A loop phenylalanine, followed directly by a proline and a glycine, is the landmark of this site on leucyl aminopeptidase from Bacillota. The target sequence, which may be one domain of the enzyme, is: MKAADILFEICGNCKKDENILIITDQTSYEIAKRVYLETGDYPNRTLLMTEETGMHGADPSPLACEAMKRADIIYGCTTFSLFHSPTRREAAAKGVRFVNMVDYRMDMLDTGGLFSDFYSLGSICQKIAENLEGKDRCHITTELGTDFICSIKGRKPNPQIGRSPGKGMVSSPPDVECATCAVEGTANGVIYIDGSIPFPGLGLIHNPVKLTIKESRIINIEGGEEAEKLKNILNSVDDPNAYIVGEIGLGLNPNCKLSGSMLEDEGCGGTIHLACGDNVSFGGRTSCRLHLDMIFKSPTMIVDNVKILDQGEVVCC

The starting design is a 63-residue helical minibinder: SDDDDDDLSEEEARFRRFLKVYLELAGDDEQAKREAEYFLRLLEENGADAAFKLYFRNRRRRR

Backbone model:
């Protein structure tokens, strides 16, 4: 199957007679054009190019907004995300599905995370959510030296299955992940970040960054140049809440590869991402101007004596 | 002018300090240059506090 077939048939669950809208802008157009040209067996698909919104979460042009409301499904192949746009949310309330293709690269259509069995990955993702629900003690270790404990009591897991098969559903393939959030003040231990910090100027981590965490606060950051860069970023926010950890996410797509990119790194199978800063959308109580993900590899994760991950491998399914 | 610089709001000054650190860390990275233009547009259209939140919140497109 071509990536465009996977996006339409699997991620979107598109039917041949549906009104499929591909919205794009000048920067993303070549990717959207390829998807359009490779899906010729969907006769009601429409490719619409509009100006870049210039801001994630902004509505596109008025005509594009009207098209969004009349679609059965939207493929947002744009430079700035339409995920949080008021019109996209209004369309979702009427049952319109959305597949977020924000900031795609052309190579993603030829190799990598899109070439996965999203049905099987979605099933695994849901089973992980079931194993996290109603649990309390979370213990994460790595051979590199990570040893981190927190409570997740009362936190609702957030599975992202990479598919939008039902009315109003949204997805961001190739990302498949399941996230939860630590209870405030309960996180303690040491984490070695050895994967990526997907933030401009950092990206892939070459020298592990050691985080010491006490009562959910990062109190020490050690390492080489990457650790100094991380310190500078967190200090520059000028908000003590930037140092509070909360989100814990399990990347589940084995065909995603760490590249330093926000699009794929969090979904990479065999990784956990820990985020500092704002966590309100994950059920936490930390409000912050920053939300920064830090990815580490090959974790073993045990929740209330149930092993979820063994050195990056899902073992609870 | 010099007076214009002194009249910057506390929030705008904080955002510009963040942007300075951001650019120093990124060096000559073309992606960092595009991100700096995006940061500046967010500032101009939304104010500094909103610019920070919109940038980081909306980069997580699946939530």
């Amino acid at each position: 199957m071509k990536a465009a077939d996977i996006l339409f048939e699997i991620c979107g669950n598109c039917k041949k007679d549906e009104n499929i809208l591909i919205i794009t802008d000048q920067t993303s157009y070549e990717i959207a054009k390829r998807v359009y040209l490779e899906t010729g067996d969907y006769p009601n698909r429409t490719l619409l190019m509009t100006e870049e919104t210039g801001m994630h979460g902004a509505d596109p042009s008025p005509l594009a907004c009207e098209a969004m409301k009349r679609a059965d499904i939207i493929y947002g192949c744009t430079t700035f995300s339409l995920f949080h746009s008021p019109t996209r949310r209004e369309a979702a309330a009427k049952g319109v599905r959305f597949v977020n293709m924000v900031d795609y690269r052309m190579d993603m259509l030829d190799t990598g995370g899109l070439f996965s069995d999203f049905y099987s990955l979605g099933s695994i993702c849901q089973k992980i959510a079931e194993n996290l629900e109603g649990k309390d003690r979370c213990h994460i270790t790595t051979e590199l030296g990570t040893d981190f404990i927190c409570s997740i009591k009362g936190r609702k897991p957030n599975p992202q299955i990479g598919r939008s098969p039902g009315k109003g559903m949204v997805s961001s393939p190739p990302d498949v992940e399941c996230a939860t959030c630590a209870v405030e003040g309960t996180a303690n231990g040491v984490i070695y970040i050895d994967g990526s910090i997907p933030f401009p100027g950092l990206g892939l981590i070459h020298n592990p960054v050691k985080l010491t965490i006490k009562e959910s606060r990062i109190i020490n950051i050690e390492g080489g140049e990457e650790a100094e860069k991380l310190k500078n970023i967190l200090n520059s926010v000028d908000d003590p809440n930037a140092y509070i950890v909360g989100e814990i996410g399990l990347g589940l797509n084995p065909n995603c590869k760490l590249s330093g990119s926000m699009l794929e790194d969090e979904g990479c199978g065999g990784t956990i991402h820990l985020a500092c800063g704002d966590n309100v959308s994950f059920g936490g109580r930390t409000s912050c101007r920053l939300h920064l993900d830090m990815i580490f590899k090959s974790p073993t994760m045990i929740v209330d004596n149930v092993k979820i991950l063994d050195q990056g491998e899902v073992v609870c399914c | 002018s010099d007076d214009d610089d002194d009249d910057l709001s506390e929030e705008e000054a904080r955002f510009r300090r963040f942007l300075k650190v951001y650019l120093e860390l990124a060096g000559d990275d073309e992606q960092a240059k595009r991100e700096a233009e995006y940061f500046l547009r967010l500032l101009e259209e939304n104010g500094a506090d909103a610019a920070f939140k919109l940038y980081f919140r909306n980069r997580r497109r699946r939530r």

Every structure and every effect on binding described here is computed, and none is measured. The starting design, which the model cannot place on the target with confidence, serves as the current lead until a variant outperforms it.

Round 1, F56→M + R59→W, is predicted to be harmless, with no real gain. In the binder's third helix, a ring gives way to a flexible chain and a positive charge to a bulky indole. The placement stays uncertain, and neither swap is kept.

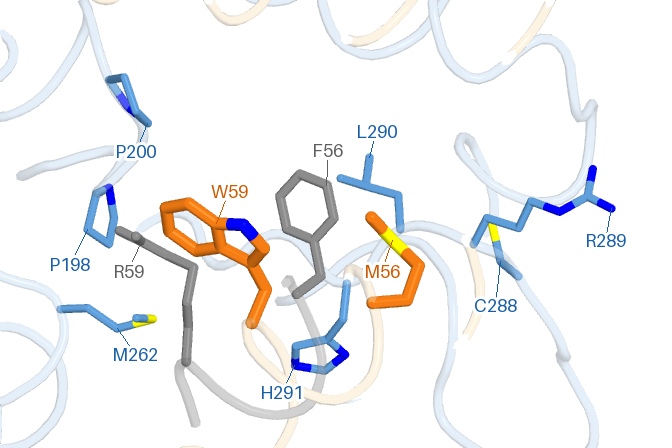
F56→M + R59→W near target P200, M262 and R289, with old side chains in gray, new ones in orange and target residues in blue. Throughout, dashed lines are the polar contacts of just the one model drawn; the discussion ignores those that don't recur across predictions.

In round 2, F18→N + R60→Y is predicted to be harmful. The first helix trades a hydrophobic ring for a small amide, and the third trades a charge for a ring. With no reliable pose, the loss cannot be traced to either swap, and both are dropped.

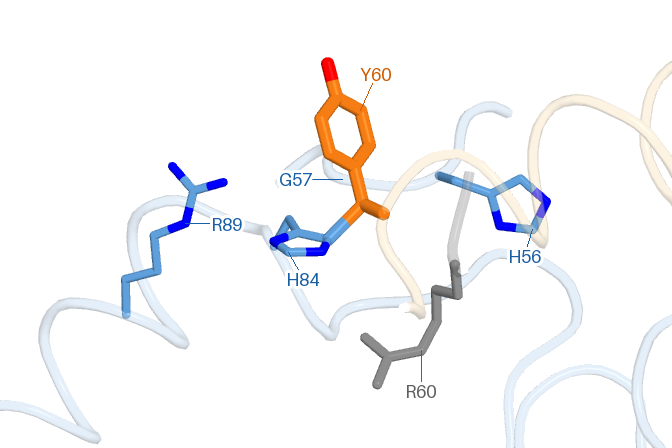
R60→Y near target H56, H84 and R89, with the old binder laid onto the new pose.

Round 3 tries L25→F, which is predicted to bind more weakly. A rigid ring may be too bulky for this spot on the first helix, although there are no dependable contacts to confirm it. Leucine stays.

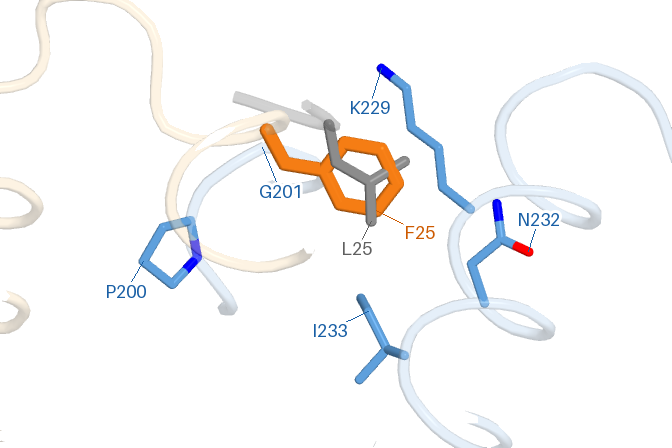
L25→F beside target P200, K229 and I233.

F18→M, in round 4, is predicted to destabilize the complex. Methionine keeps this first-helix position hydrophobic, so oiliness alone seems not to replace the ring. The pose is still unresolved, and the swap is discarded.

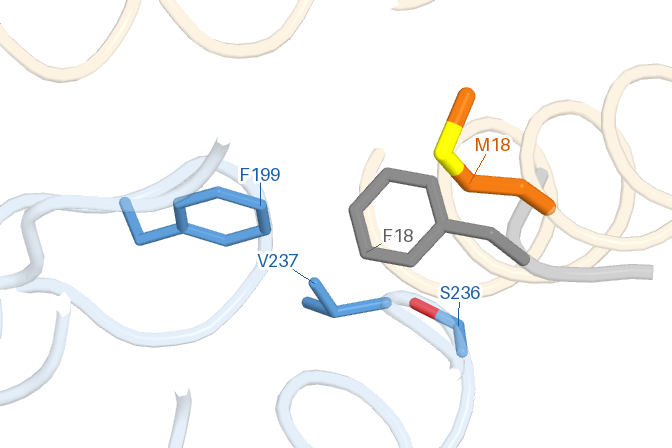
F18→M with target F199, S236 and V237.

Round 5, F56→K + R61→G, is predicted to leave binding about the same. Contacts can now be read, where the current lead offers none. Binder K56, in the third helix, forms a salt bridge with target D278, hydrogen-bonds to S287 and rests against C288 and R289. The backbone of binder G61, in the tail, hydrogen-bonds to target H84. Plausible as these pairings are, they bring no net advantage, and the swaps are not kept.

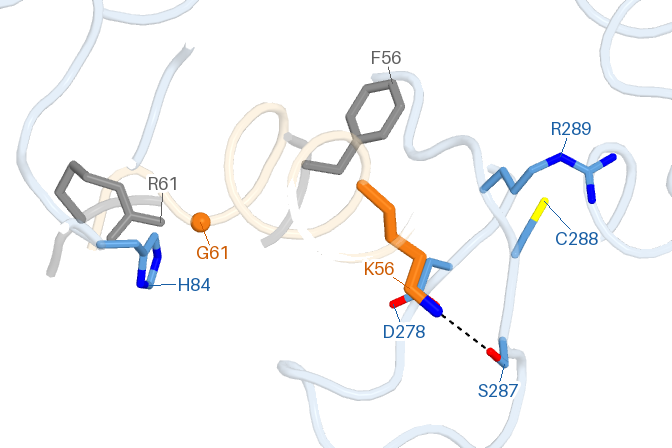
F56→K + R61→G with target H84, D278, S287 and R289, the old binder laid onto the new pose.

For round 6, L25→I + R41→W is predicted to be neutral. Isoleucine reshapes the first-helix side chain without enlarging it, while tryptophan removes a charge from the second helix. No trustworthy pose emerges, and the current lead stands.

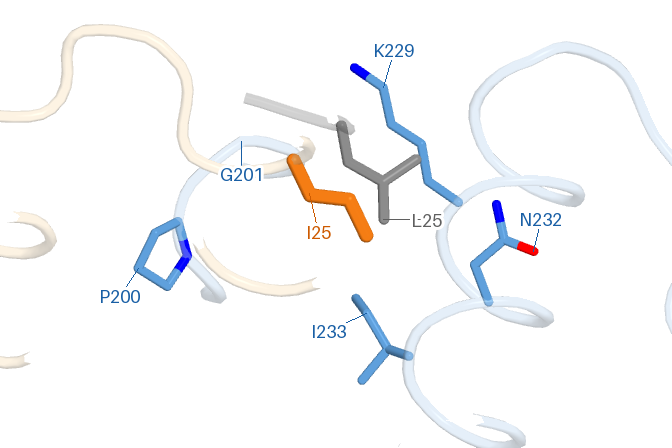
L25→I near target P200, K229 and I233.

Round 7 brings Y22→H + A26→E, and the variant is predicted to bind more weakly. Both swaps make the first helix more polar, which could be costly against a nonpolar surface. The uncertain placement leaves that a guess, and the pair is dropped.

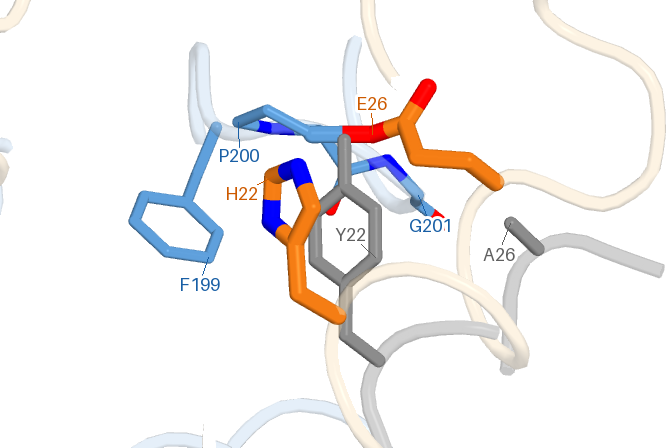
Y22→H + A26→E beside target F199, P200 and G201.

In round 8, K53→E + Y55→L is predicted to make little difference. The third helix has a charge reversed and an aromatic side chain made aliphatic, yet the binder finds no definite seat. Neither swap carries forward.

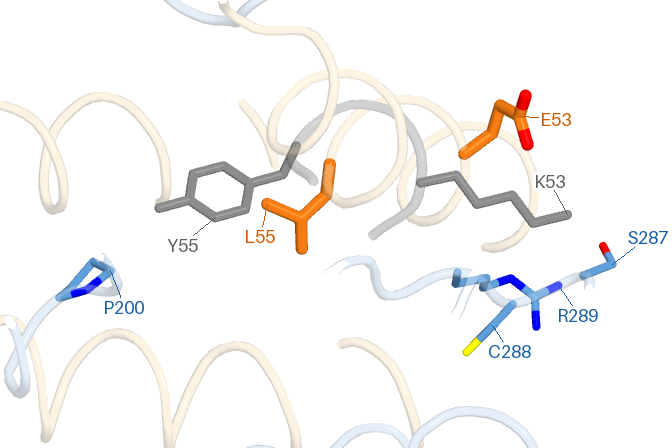
K53→E + Y55→L near target P200, C288 and R289.

Round 9, F18→A, is predicted to be harmful and is discarded. Again there are no reliable contacts to consult. Asparagine (in a pair), methionine and alanine have now all fared worse here, suggesting that the large ring matters, whether for the binder's own fold or for meeting the target.

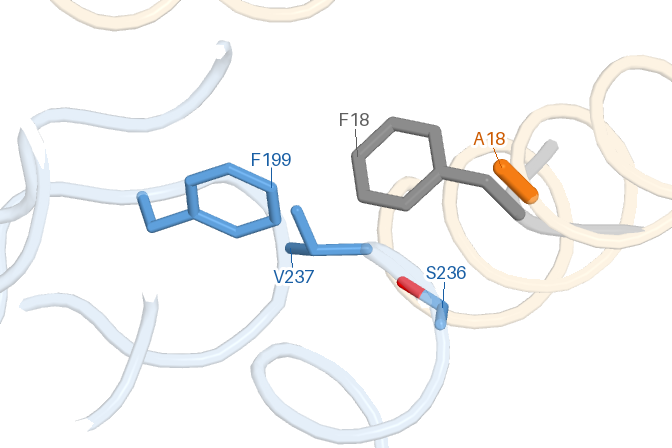
F18→A with target F199, S236 and V237.

In round 10, L25→V + F52→W is predicted to stabilize the complex. The previously unplaced binder now has a defined pose. Its V25, on the first helix, nestles against target G201, K229 and I233, and its W52, on the third, lies against target R289. A short branched side chain may suit the close approach to the target's helix, and an indole offers a broad face for an arginine. Neither swap is tested alone, so the credit is shared, and the pair becomes the current lead.

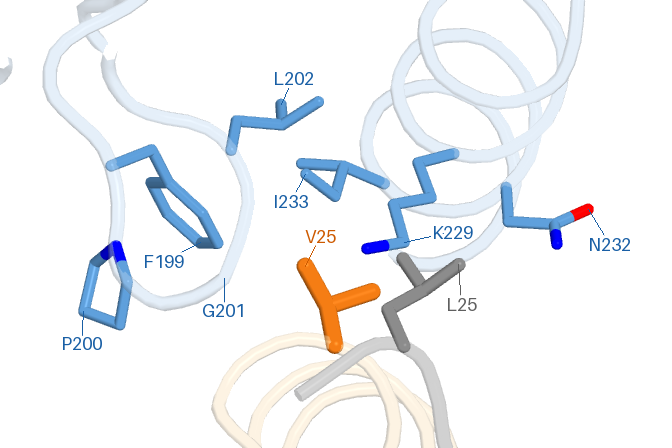
L25→V among target F199, G201, K229 and I233.

Round 11, R59→Q + R62→F, is predicted to bind much more tightly. Both arginines had been making only glancing contact, R59 with target P200 and M262, and R62 with target N100, V102 and M262. Binder Q59, in the third helix, still only brushes the target, now at M262, L290 and H291. Binder F62, in the tail, settles among target V102, D103, S172, M262 and L263, with a backbone hydrogen bond to S172. This partly hydrophobic pocket probably suits a ring better than a charge.

The pose also shifts. Binder D49 gains a salt bridge with target R289, binder R57 meets target H56, and the backbone of binder R61 bonds to target N100, while binder Y38 leaves target G54. The gain therefore cannot be assigned to the ring alone. Both swaps enter the current lead.

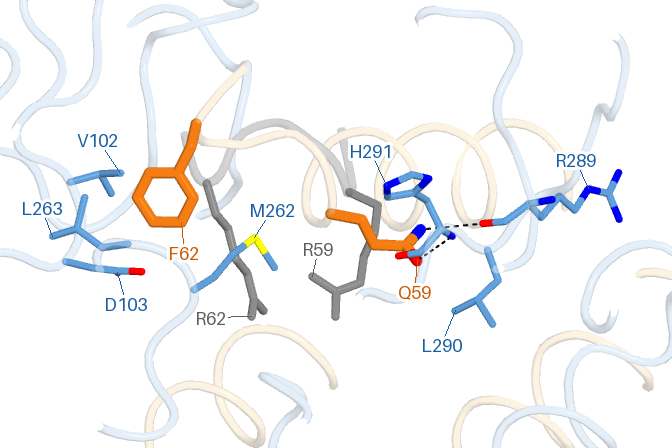
R59→Q + R62→F with target V102, D103, M262, L263 and L290.

Round 12, Y22→W + F62→H, is predicted to be very harmful. On the first helix, binder Y22 covers target F199 and P200, whereas tryptophan keeps only F199. In the tail, H62 retains target S172, M262 and L263, touches D175 and hydrogen-bonds to E266, but gives up V102 and D103. Binder R57 loses target H56, and binder R61 loses its salt bridge with target D103.

New contacts form from binder R14, Q31 and R34 to target D238, F80 and E52, respectively, but do not make up the deficit. Poorer hydrophobic fit at either swapped position could be responsible, and the pair is rejected.

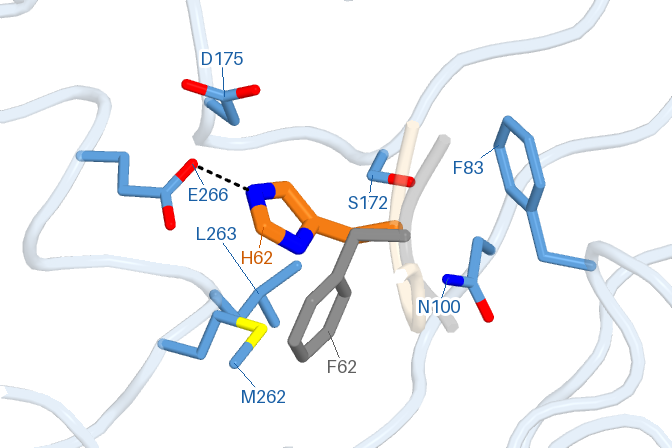
F62→H with target S172, D175, M262, L263 and E266.

Y55→F, in round 13, is predicted to be helpful. The tyrosine in the binder's third helix rests on target L290, and phenylalanine reaches F199 as well. Removing the hydroxyl plausibly lets the ring sit more comfortably between these nonpolar side chains. Elsewhere, binder Y38, W52 and R60 pick up target G54, V237 and F282, respectively, while binder R17 loses a salt bridge with target D238 and binder V25 slips off target F199. The swap joins the current lead.

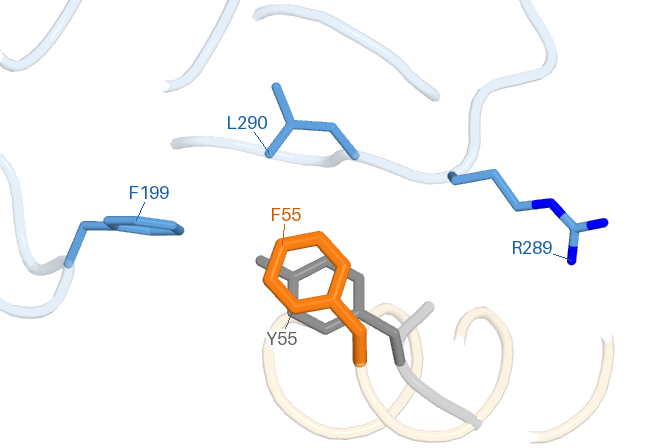
Y55→F with target F199, R289 and L290.

In round 14, F55→H is predicted to bind more weakly. Where phenylalanine presses against target F199 and L290, the smaller, polar ring only grazes them and R289. Binder Q59 also loses its hydrogen bond to the target's R289 backbone and its contact with L290. Like the tyrosine comparison, this suggests a preference for a fully nonpolar ring, and F55 stays.

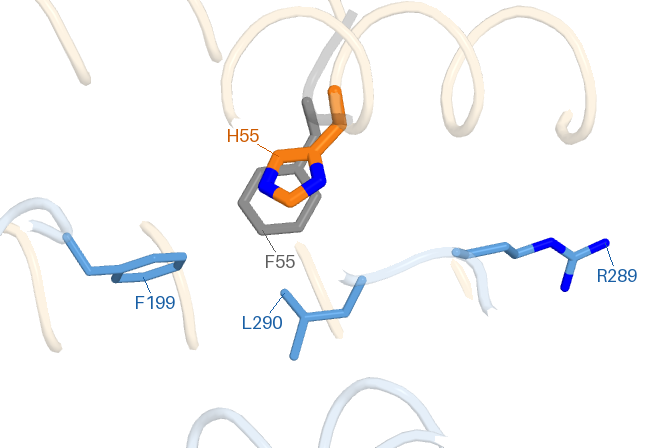
F55→H with target F199, R289 and L290.

The best design is the one from round 13, carrying L25→V + F52→W + Y55→F + R59→Q + R62→F. It has a confidently modelled interface and is predicted to bind far more tightly than the start. Its sequence is: SDDDDDDLSEEEARFRRFLKVYLEVAGDDEQAKREAEYFLRLLEENGADAAWKLFFRNQRRFR

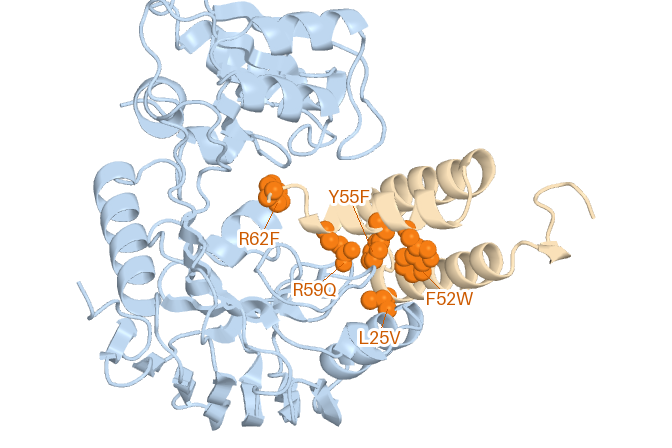
The whole final complex, with the target in pale blue, the binder in pale orange and side chains that differ from the start as orange spheres.

The predictions favor a binder that covers the target's F199–P200 loop and the neighboring helix with hydrophobic side chains. Binder F55 sits against target F199 and L290, Y22 over target F199 and P200, and F18 against target S236 and V237. Compact V25 at target K229 and I233, together with broad W52 at target V237 and R289, completes this surface. In the tail, binder F62 fills the pocket by target V102, M262 and L263. The single swaps at binder positions 18 and 55 give the clearest evidence, while support for 22, 52, 59 and 62 comes only from pairs.

Polar contacts surround these rings in the final model. Binder Q59 hydrogen-bonds to the target backbone at R289 and H291, and binder D49 pairs with target R289. Binder arginines meet the target's acidic residues: R14 at D238, R61 at D103, and R63 at E247, E266 and D293, although their individual worth is untested.

The predictions disfavor removing the ring at binder position 18, putting phenylalanine at 25 and making 55 more polar. Less certainly, they argue against histidine or tryptophan at 22 and histidine at 62. New polar contacts alone are no assurance of tighter predicted binding, which here tends to follow well-fitted hydrophobic side chains.